The target was a winged helix-turn-helix transcriptional regulator from Archaea, possibly a single domain of it.

Target sequence: MDWQIVAWVKRGKRRKSVLEYISKSSGPVSTNEMKKSLKIAISQASATLKELRQKGLVECLNPNDKIGKLYRIKEKGKNLSKWMN

Starting minibinder sequence: SIEESIRRLMEGYSEELYRVFLDGYRAALARLAARGEPLNDVNKIASSVLNALLAYADRVAAEGDGGPERAEALWESIDVLMGRFLKILEAQ

Here is the predicted structure of the unmutated complex.
């Protein structure tokens, strides 16, 4: 377990919220879904998902699309999310 | 006992770091007991200790010139300690 990444997520309110939301979702999620559910701007959701993706916690299912990006939790992200309490 | 294991684990580390670690552990037990939850909840105990260590690392990072460098060095120790502590918890 990379505890520094765990703590890095815990430090960021948006990182924690976005990761927890996507980890509980039964399928891929969009930035519009996160805007509605977490009450954050689309740009904030997108930037947060990019950070989480760079750490290997989430994946983008359609990275070449300019709009309608869909994200899913990766196994590393699932394992990490159980330490968010 | 787990507190004896924490004491042995923390040999060679500063007294301040030992107290932060121990306080995080005791806080987890107090919360679990207040909620009537199992006192061997590895995830909640480890998360509580990590939260205490994170707060300490943030204080270290904010202290004077060189704070960020000292906090990075502290995180190397935290990674080792958390890994070893998780094994202690899982063995109980």
């Amino acid at each position: 377990m990379d505890w520094q990444i765990v703590a890095w997520v815990k430090r960021g309110k948006r990182r924690k919220s976005v990761l927890e939301y996507i980890s509980k979702s039964s399928g891929p999620v969009s930035t519009n879904e996160m805007k509605k559910s977490l009450k954050i701007a689309i740009s904030q959701a997108s930037a947060t998902l990019k950070e989480l993706r760079q750490k290997g916690l989430v994946e983008c299912l359609n990275p070449n699309d300019k709009i309608g990006k869909l994200y899913r939790i990766k196994e590393k992200g699932k394992n990490l999310s159980k330490w968010m309490n | 006992s787990i507190e004896e294991s924490i004491r042995r684990l923390m040999e060679g580390y500063s007294e301040e770091l030992y107290r932060v670690f121990l306080d995080g552990y005791r806080a987890a037990l107090a919360r679990l007991a207040a909620r009537g939850e199992p006192l061997n909840d590895v995830n909640k105990i480890a998360s509580s200790v990590l939260n205490a260590l994170l707060a300490y690392a943030d204080r270290v990072a904010a202290e004077g010139d060189g704070g960020p460098e000292r906090a990075e060095a502290l995180w190397e120790s935290i990674d080792v300690l958390m890994g070893r502590f998780l094994k202690i918890l899982e063995a109980q």

Each effect reflects how a structure prediction model rated the interface, so structures and outcomes alike were computed, not measured.

The first candidate combined Asn51Tyr in binder helix 3 with Asp79Thr in helix 4 and was expected to reduce affinity. Neither it nor the starting design could be placed reliably on the target, so contacts offered no explanation. The starting design remained the baseline.

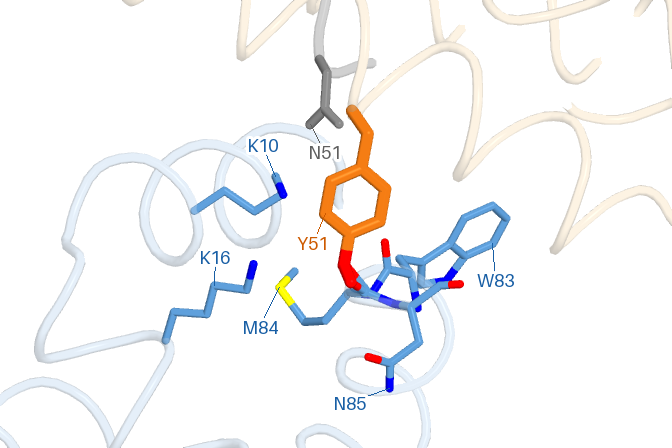
Asn51Tyr with target Lys10, Lys16, Trp83, Met84 and Asn85; close-ups show the old side chain in gray, the new one in orange and target residues in blue. The close-ups each come from a single predicted structure, whose polar contacts are dashed; the description keeps to bonds found in a majority of the models.

Leu50Met in helix 3, paired with Trp75Glu in helix 4, was also expected to reduce affinity. One edit kept a hydrophobic side chain and the other traded an aromatic ring for an acid, but the binding mode stayed too uncertain to interpret either.

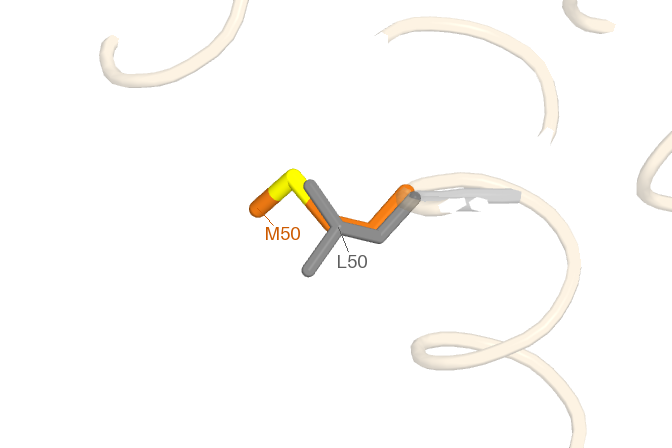
Leu50Met, with no target residue near enough to draw.

With Val20Ala in helix 2 and Asp79Glu in helix 4, predicted affinity fell. The edits trimmed a hydrophobic side chain and lengthened an acidic one. Again there were no trustworthy contacts to compare, and neither edit was kept.

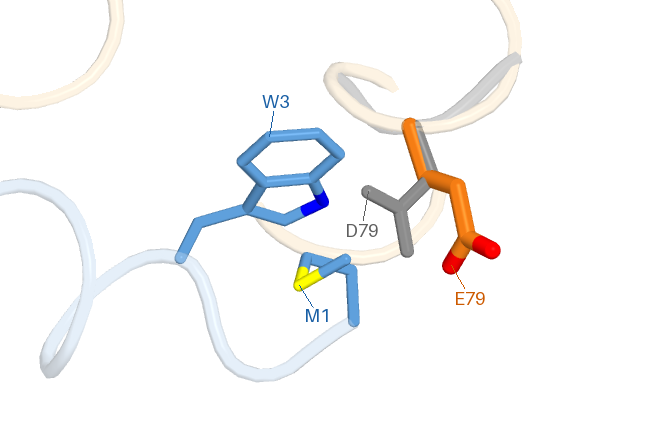
Asp79Glu with target Met1 and Trp3.

Ala46Tyr and Leu54Trp, both in helix 3, were expected to reduce affinity. Adding large aromatic side chains did not settle the binder on the target, leaving the cause unclear. The baseline was still the starting design.

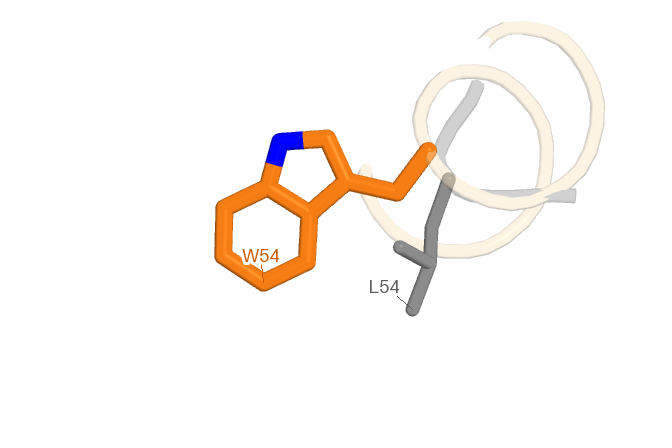
Leu54Trp, with no target residue within drawing distance.

The next candidate joined Asp79Glu to Leu86Ser, both in helix 4, and was expected to enhance affinity greatly. Where the baseline had no settled position, this binder docked confidently, with Glu79 against target Ala7 and Trp8 and Ser86 against target Trp3. The small serine may have let the helix settle beside the bulky tryptophan, while glutamate offered more reach than aspartate. Asp79Glu had not sufficed alongside Val20Ala, which hinted at a role for Ser86 without isolating it. Both edits were carried forward as the baseline.

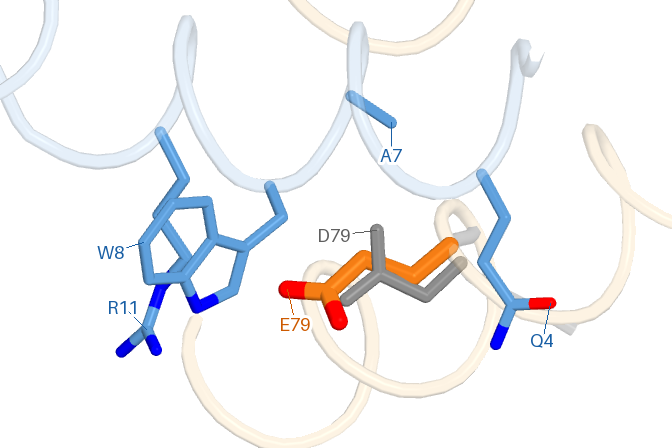
Asp79Glu with target Gln4, Ala7, Trp8 and Arg11.

Trp75Asp and Glu76Asp, neighbors in helix 4, were together expected to enhance affinity. Trp75 had rested against target Arg11; Asp75 kept that contact and added a salt bridge. Glu76 had lacked a consistent partner, whereas Asp76 also paired with the arginine, and binder Leu54 and Glu79 gained packing against it. Gathering carboxylates around this positively charged side chain was the likely benefit, though the share of each edit was unknown. Both joined the baseline.

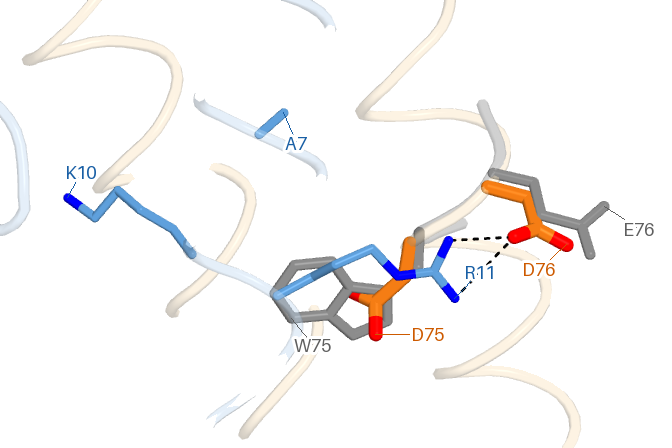
Trp75Asp and Glu76Asp with target Ala7, Lys10 and Arg11.

For Asn43Ser in helix 3 with Glu79Phe in helix 4, a large reduction in affinity was expected. Asn43 had hydrogen-bonded to target Trp3 and touched both Trp3 and Trp83. Ser43 left Trp3 and bonded to the backbone of target Lys82 as the binder shifted. Phe79 lay against target Trp3, Gln4 and Ala7, giving up the glutamate's contact with Trp8 and its salt bridge to Arg11. The new contacts apparently could not replace the polar anchors, and the baseline stood.

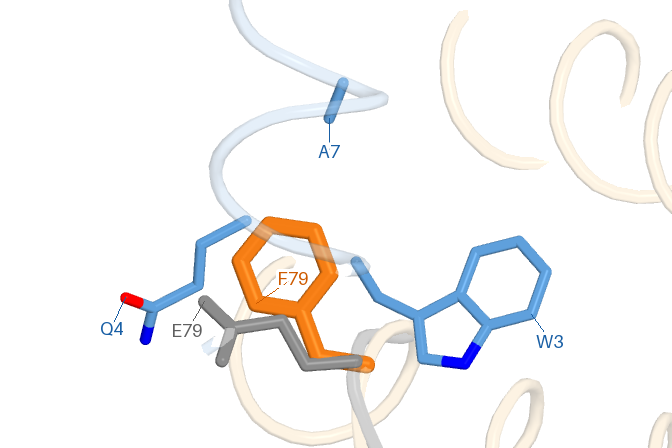
Glu79Phe with target Trp3, Gln4 and Ala7.

Glu79Asp with Ser86Phe, both in helix 4, was expected to reduce affinity sharply. The binder no longer had a reliable placement. Judging from the baseline, the shorter acid may have struggled to span target Ala7, Trp8 and Arg11, or the phenyl ring may have crowded target Trp3 where serine had fitted.

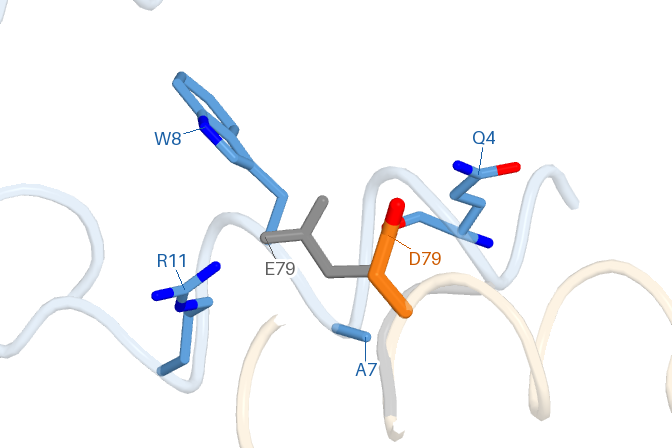
Glu79Asp with target Gln4, Ala7, Trp8 and Arg11.

A candidate carrying Asn43Thr in helix 3 and Ser86Tyr in helix 4 had much lower predicted affinity. Thr43 lost the hydrogen bond to target Trp3 and sat against Lys82 and Trp83, while Tyr86 touched both of those tryptophans. The binder moved, drawing its Ala46 and Ser47 away from Trp3. Ser47 found hydrogen bonds to target Lys10 and the Trp83 backbone, but these seemed a poor exchange for the original fit.

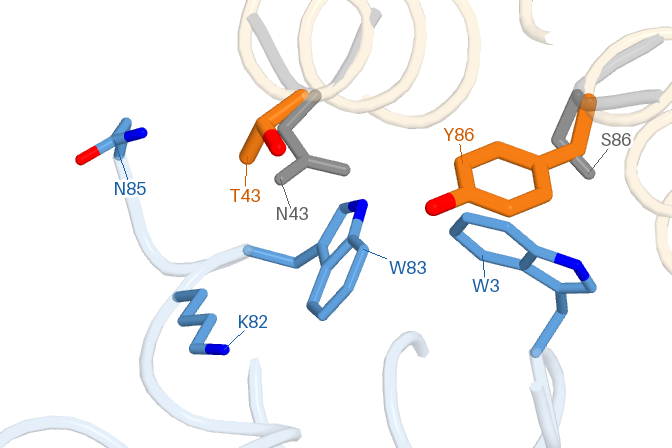
Asn43Thr and Ser86Tyr with target Trp3, Lys82, Trp83 and Asn85.

Near the end of helix 4, Ser86Met and Glu90Gln were expected to reduce affinity greatly. In the baseline, Ser86 met target Trp3 and Glu90 only grazed target Met1; the candidate's own contacts were too uncertain to read. Since Glu90 had been so peripheral, added bulk at position 86 was the more plausible cause, although the lost charge could not be excluded.

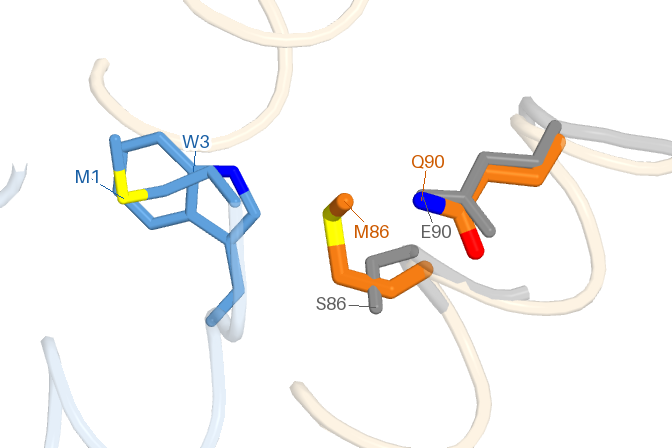
Ser86Met and Glu90Gln with target Met1 and Trp3.

Pairing Asn43Thr with Asn51Leu in helix 3 brought a steep drop in expected affinity. The asparagines had hydrogen-bonded to target Trp3 and Lys10, respectively, and without them no dependable binding mode emerged. A leucine side chain cannot form hydrogen bonds, and threonine holds its polar group closer to the backbone, so both links may have been lost.

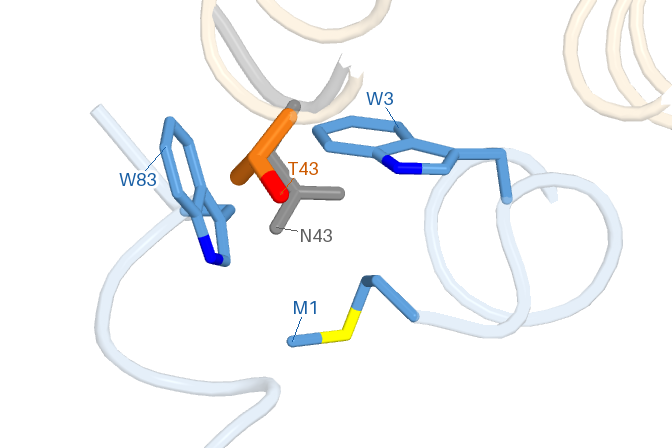
Asn43Thr with target Met1, Trp3 and Trp83.

Asn43Thr, this time with Asp75Leu in helix 4, was expected to reduce affinity. Thr43 still lay against target Trp3 and Trp83, and Leu75 against target Arg11, but the hydrogen bond and the salt bridge at these positions were gone. Packing alone therefore seemed unable to stand in for at least one of these polar interactions.

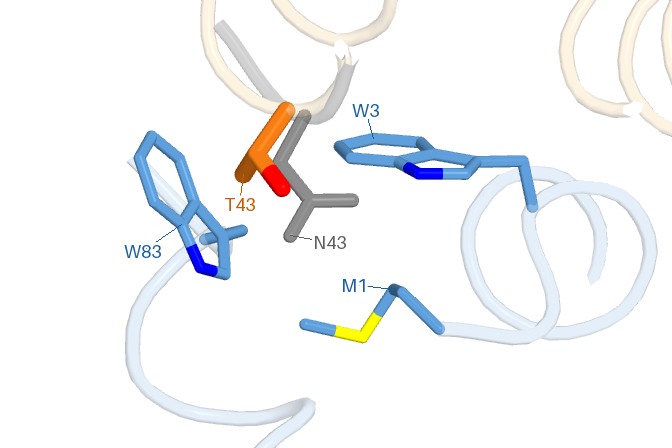
Asn43Thr beside target Met1, Trp3 and Trp83.

Glu72Val and Ser86Leu in helix 4, the latter restoring the starting residue, were expected to reduce affinity substantially. Glu72 had formed a salt bridge with target Arg11, whereas Val72 made no lasting contact. Leu86 still touched target Trp3, but the binder slid toward target Trp83 and Asn43 lost its hold on Trp3. This fitted a preference for a small residue at position 86, though the missing salt bridge may also have mattered.

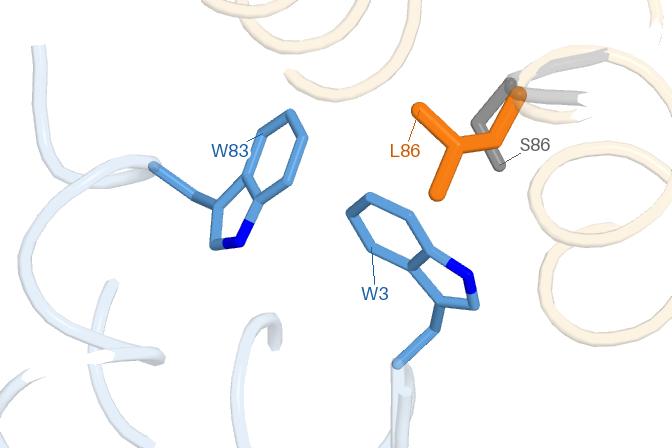
Ser86Leu with target Trp3 and Trp83.

With Asn43Phe in helix 3 and Ile78Trp in helix 4, predicted affinity fell far below the baseline. The complex became too uncertain to assign contacts. Phenylalanine could not have preserved the hydrogen bond to target Trp3, and tryptophan may have been too large for a position where isoleucine had just brushed target Ala7.

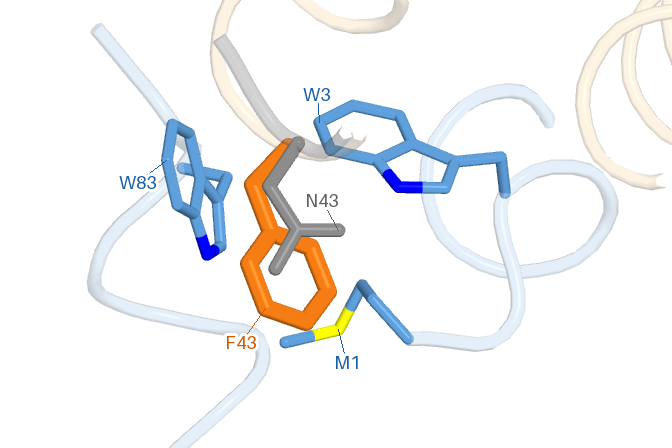
Asn43Phe with target Met1, Trp3 and Trp83.

The helix 3 edits Asn43Met and Leu50Ile were expected to reduce affinity greatly. Met43 touched target Met1 as well as Trp3 and Trp83, but lacked the hydrogen bond. Ile50 kept leucine's contacts with target Trp3, Val6 and Ala7 and added Lys10. Elsewhere, binder Lys44 parted from target Trp83, and Glu79 lost packing against target Ala7 and Arg11. Extra contact at the edited sites apparently came at the expense of the wider fit.

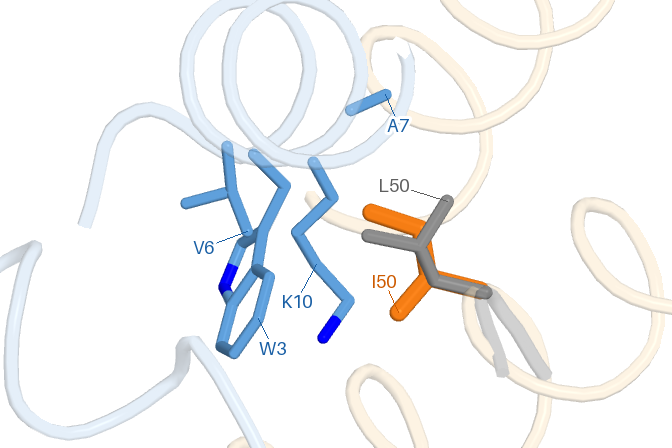
Leu50Ile with target Trp3, Val6, Ala7 and Lys10.

Arg35Asn in helix 2 with Ala46Met in helix 3 was expected to leave affinity essentially unchanged. Neither residue at position 35 engaged the target consistently, and Met46 lay against target Trp3 as alanine had. Position 46 seemed to tolerate a longer, flexible side chain with no evident gain, and the baseline was retained.

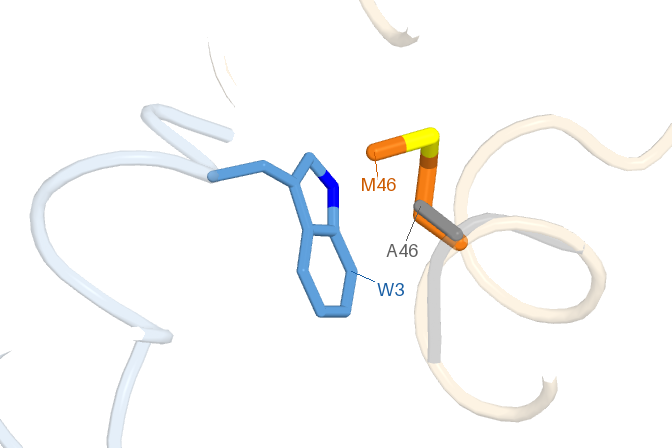
Ala46Met with target Trp3.

For Leu50Asp in helix 3 and Asp76Trp in helix 4, the expected loss of affinity was large. Leu50 had covered target Trp3, Val6 and Ala7, and Asp76 had paired with target Arg11; the candidate could not be docked with confidence. Burying a charge on that nonpolar patch was probably costly, and tryptophan could not supply the salt bridge.

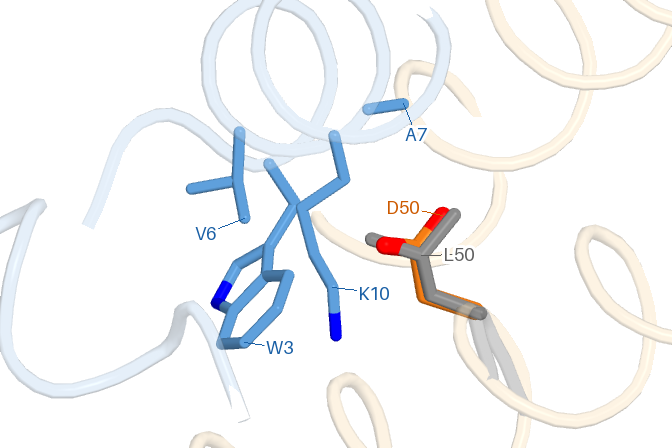
Leu50Asp with target Trp3, Val6, Ala7 and Lys10.

Combining Ala46Ile in helix 3 with Gly83Gln in helix 4 was expected to reduce affinity sharply. Ile46 reached target Trp83 in addition to Trp3. Binder Gln83 also met Trp3, whereas the glycine had only skimmed target Gln4. The binder was displaced, separating its Asn43 from target Trp3 and its Lys44 from target Trp83. Branching near the backbone at position 46, or bulk in place of glycine, may have prevented the earlier close approach.

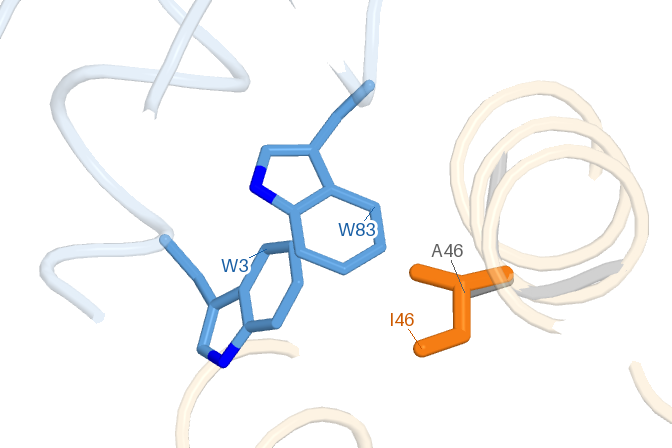
Ala46Ile with target Trp3 and Trp83.

Ser47Tyr in helix 3 and Gly83Thr in helix 4 gave a much lower predicted affinity. Tyr47 retained serine's contacts with target Trp3 and Trp83 and added a hydrogen bond to the backbone of target Asn85. Binder Thr83, like glycine, hardly met target Gln4. However, Asn51 lost its hydrogen bond to target Lys10, Asp76 its salt bridge to target Arg11, and Glu79 its contact with target Ala7. The larger side chains may have loosened the rest of the interface, and neither was kept.

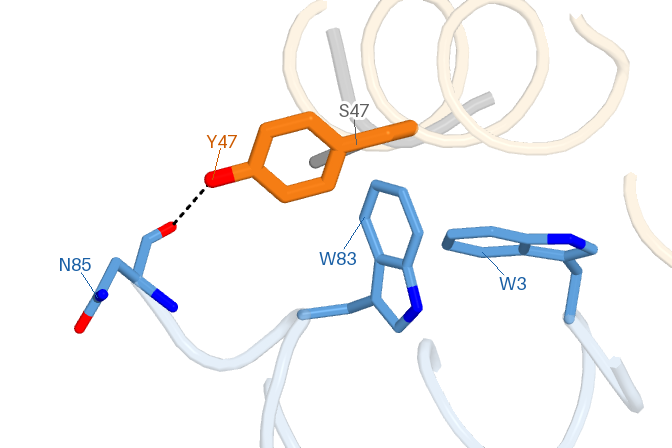
Ser47Tyr with target Trp3, Trp83 and Asn85.

The best design overall carried Trp75Asp, Glu76Asp, Asp79Glu and Leu86Ser, which together were expected to enhance affinity greatly over the starting design.

Final minibinder sequence: SIEESIRRLMEGYSEELYRVFLDGYRAALARLAARGEPLNDVNKIASSVLNALLAYADRVAAEGDGGPERAEALDDSIEVLMGRFSKILEAQ

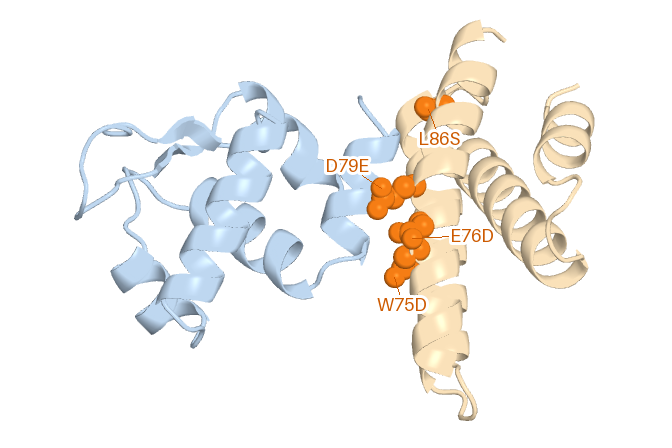
The final complex, with the target in pale blue, the binder in pale orange and side chains that differ from the start as orange spheres.

The predictions favored a binder whose helices 3 and 4 fitted closely around target Trp3 and presented acids to target Arg11. On helix 3, they favored asparagine at positions 43 and 51, hydrogen-bonding to target Trp3 and Lys10, and leucine at 50 over the nonpolar patch of target Trp3, Val6 and Ala7. Binder Ala46, Ser47, Met82 and Ser86 completed the enclosure of Trp3, while Lys44 lay against target Trp83 and Leu54 against target Lys10 and Arg11. On helix 4, Glu72, Asp75, Asp76 and Glu79 all formed salt bridges with Arg11, and Glu79 was long enough to cover target Ala7 and Trp8 as well.

The predictions disfavored candidates that replaced Asn43, removed acids around target Arg11, put a charge at binder position 50, or enlarged binder Ser47, Gly83 or Ser86. Because the edits came in pairs, these preferences remained inferences, best supported at positions 43 and 86, where several different substitutions pointed the same way. Overall, preserving the polar anchors and the small residues near target Trp3 was favored over adding bulk to make new contacts.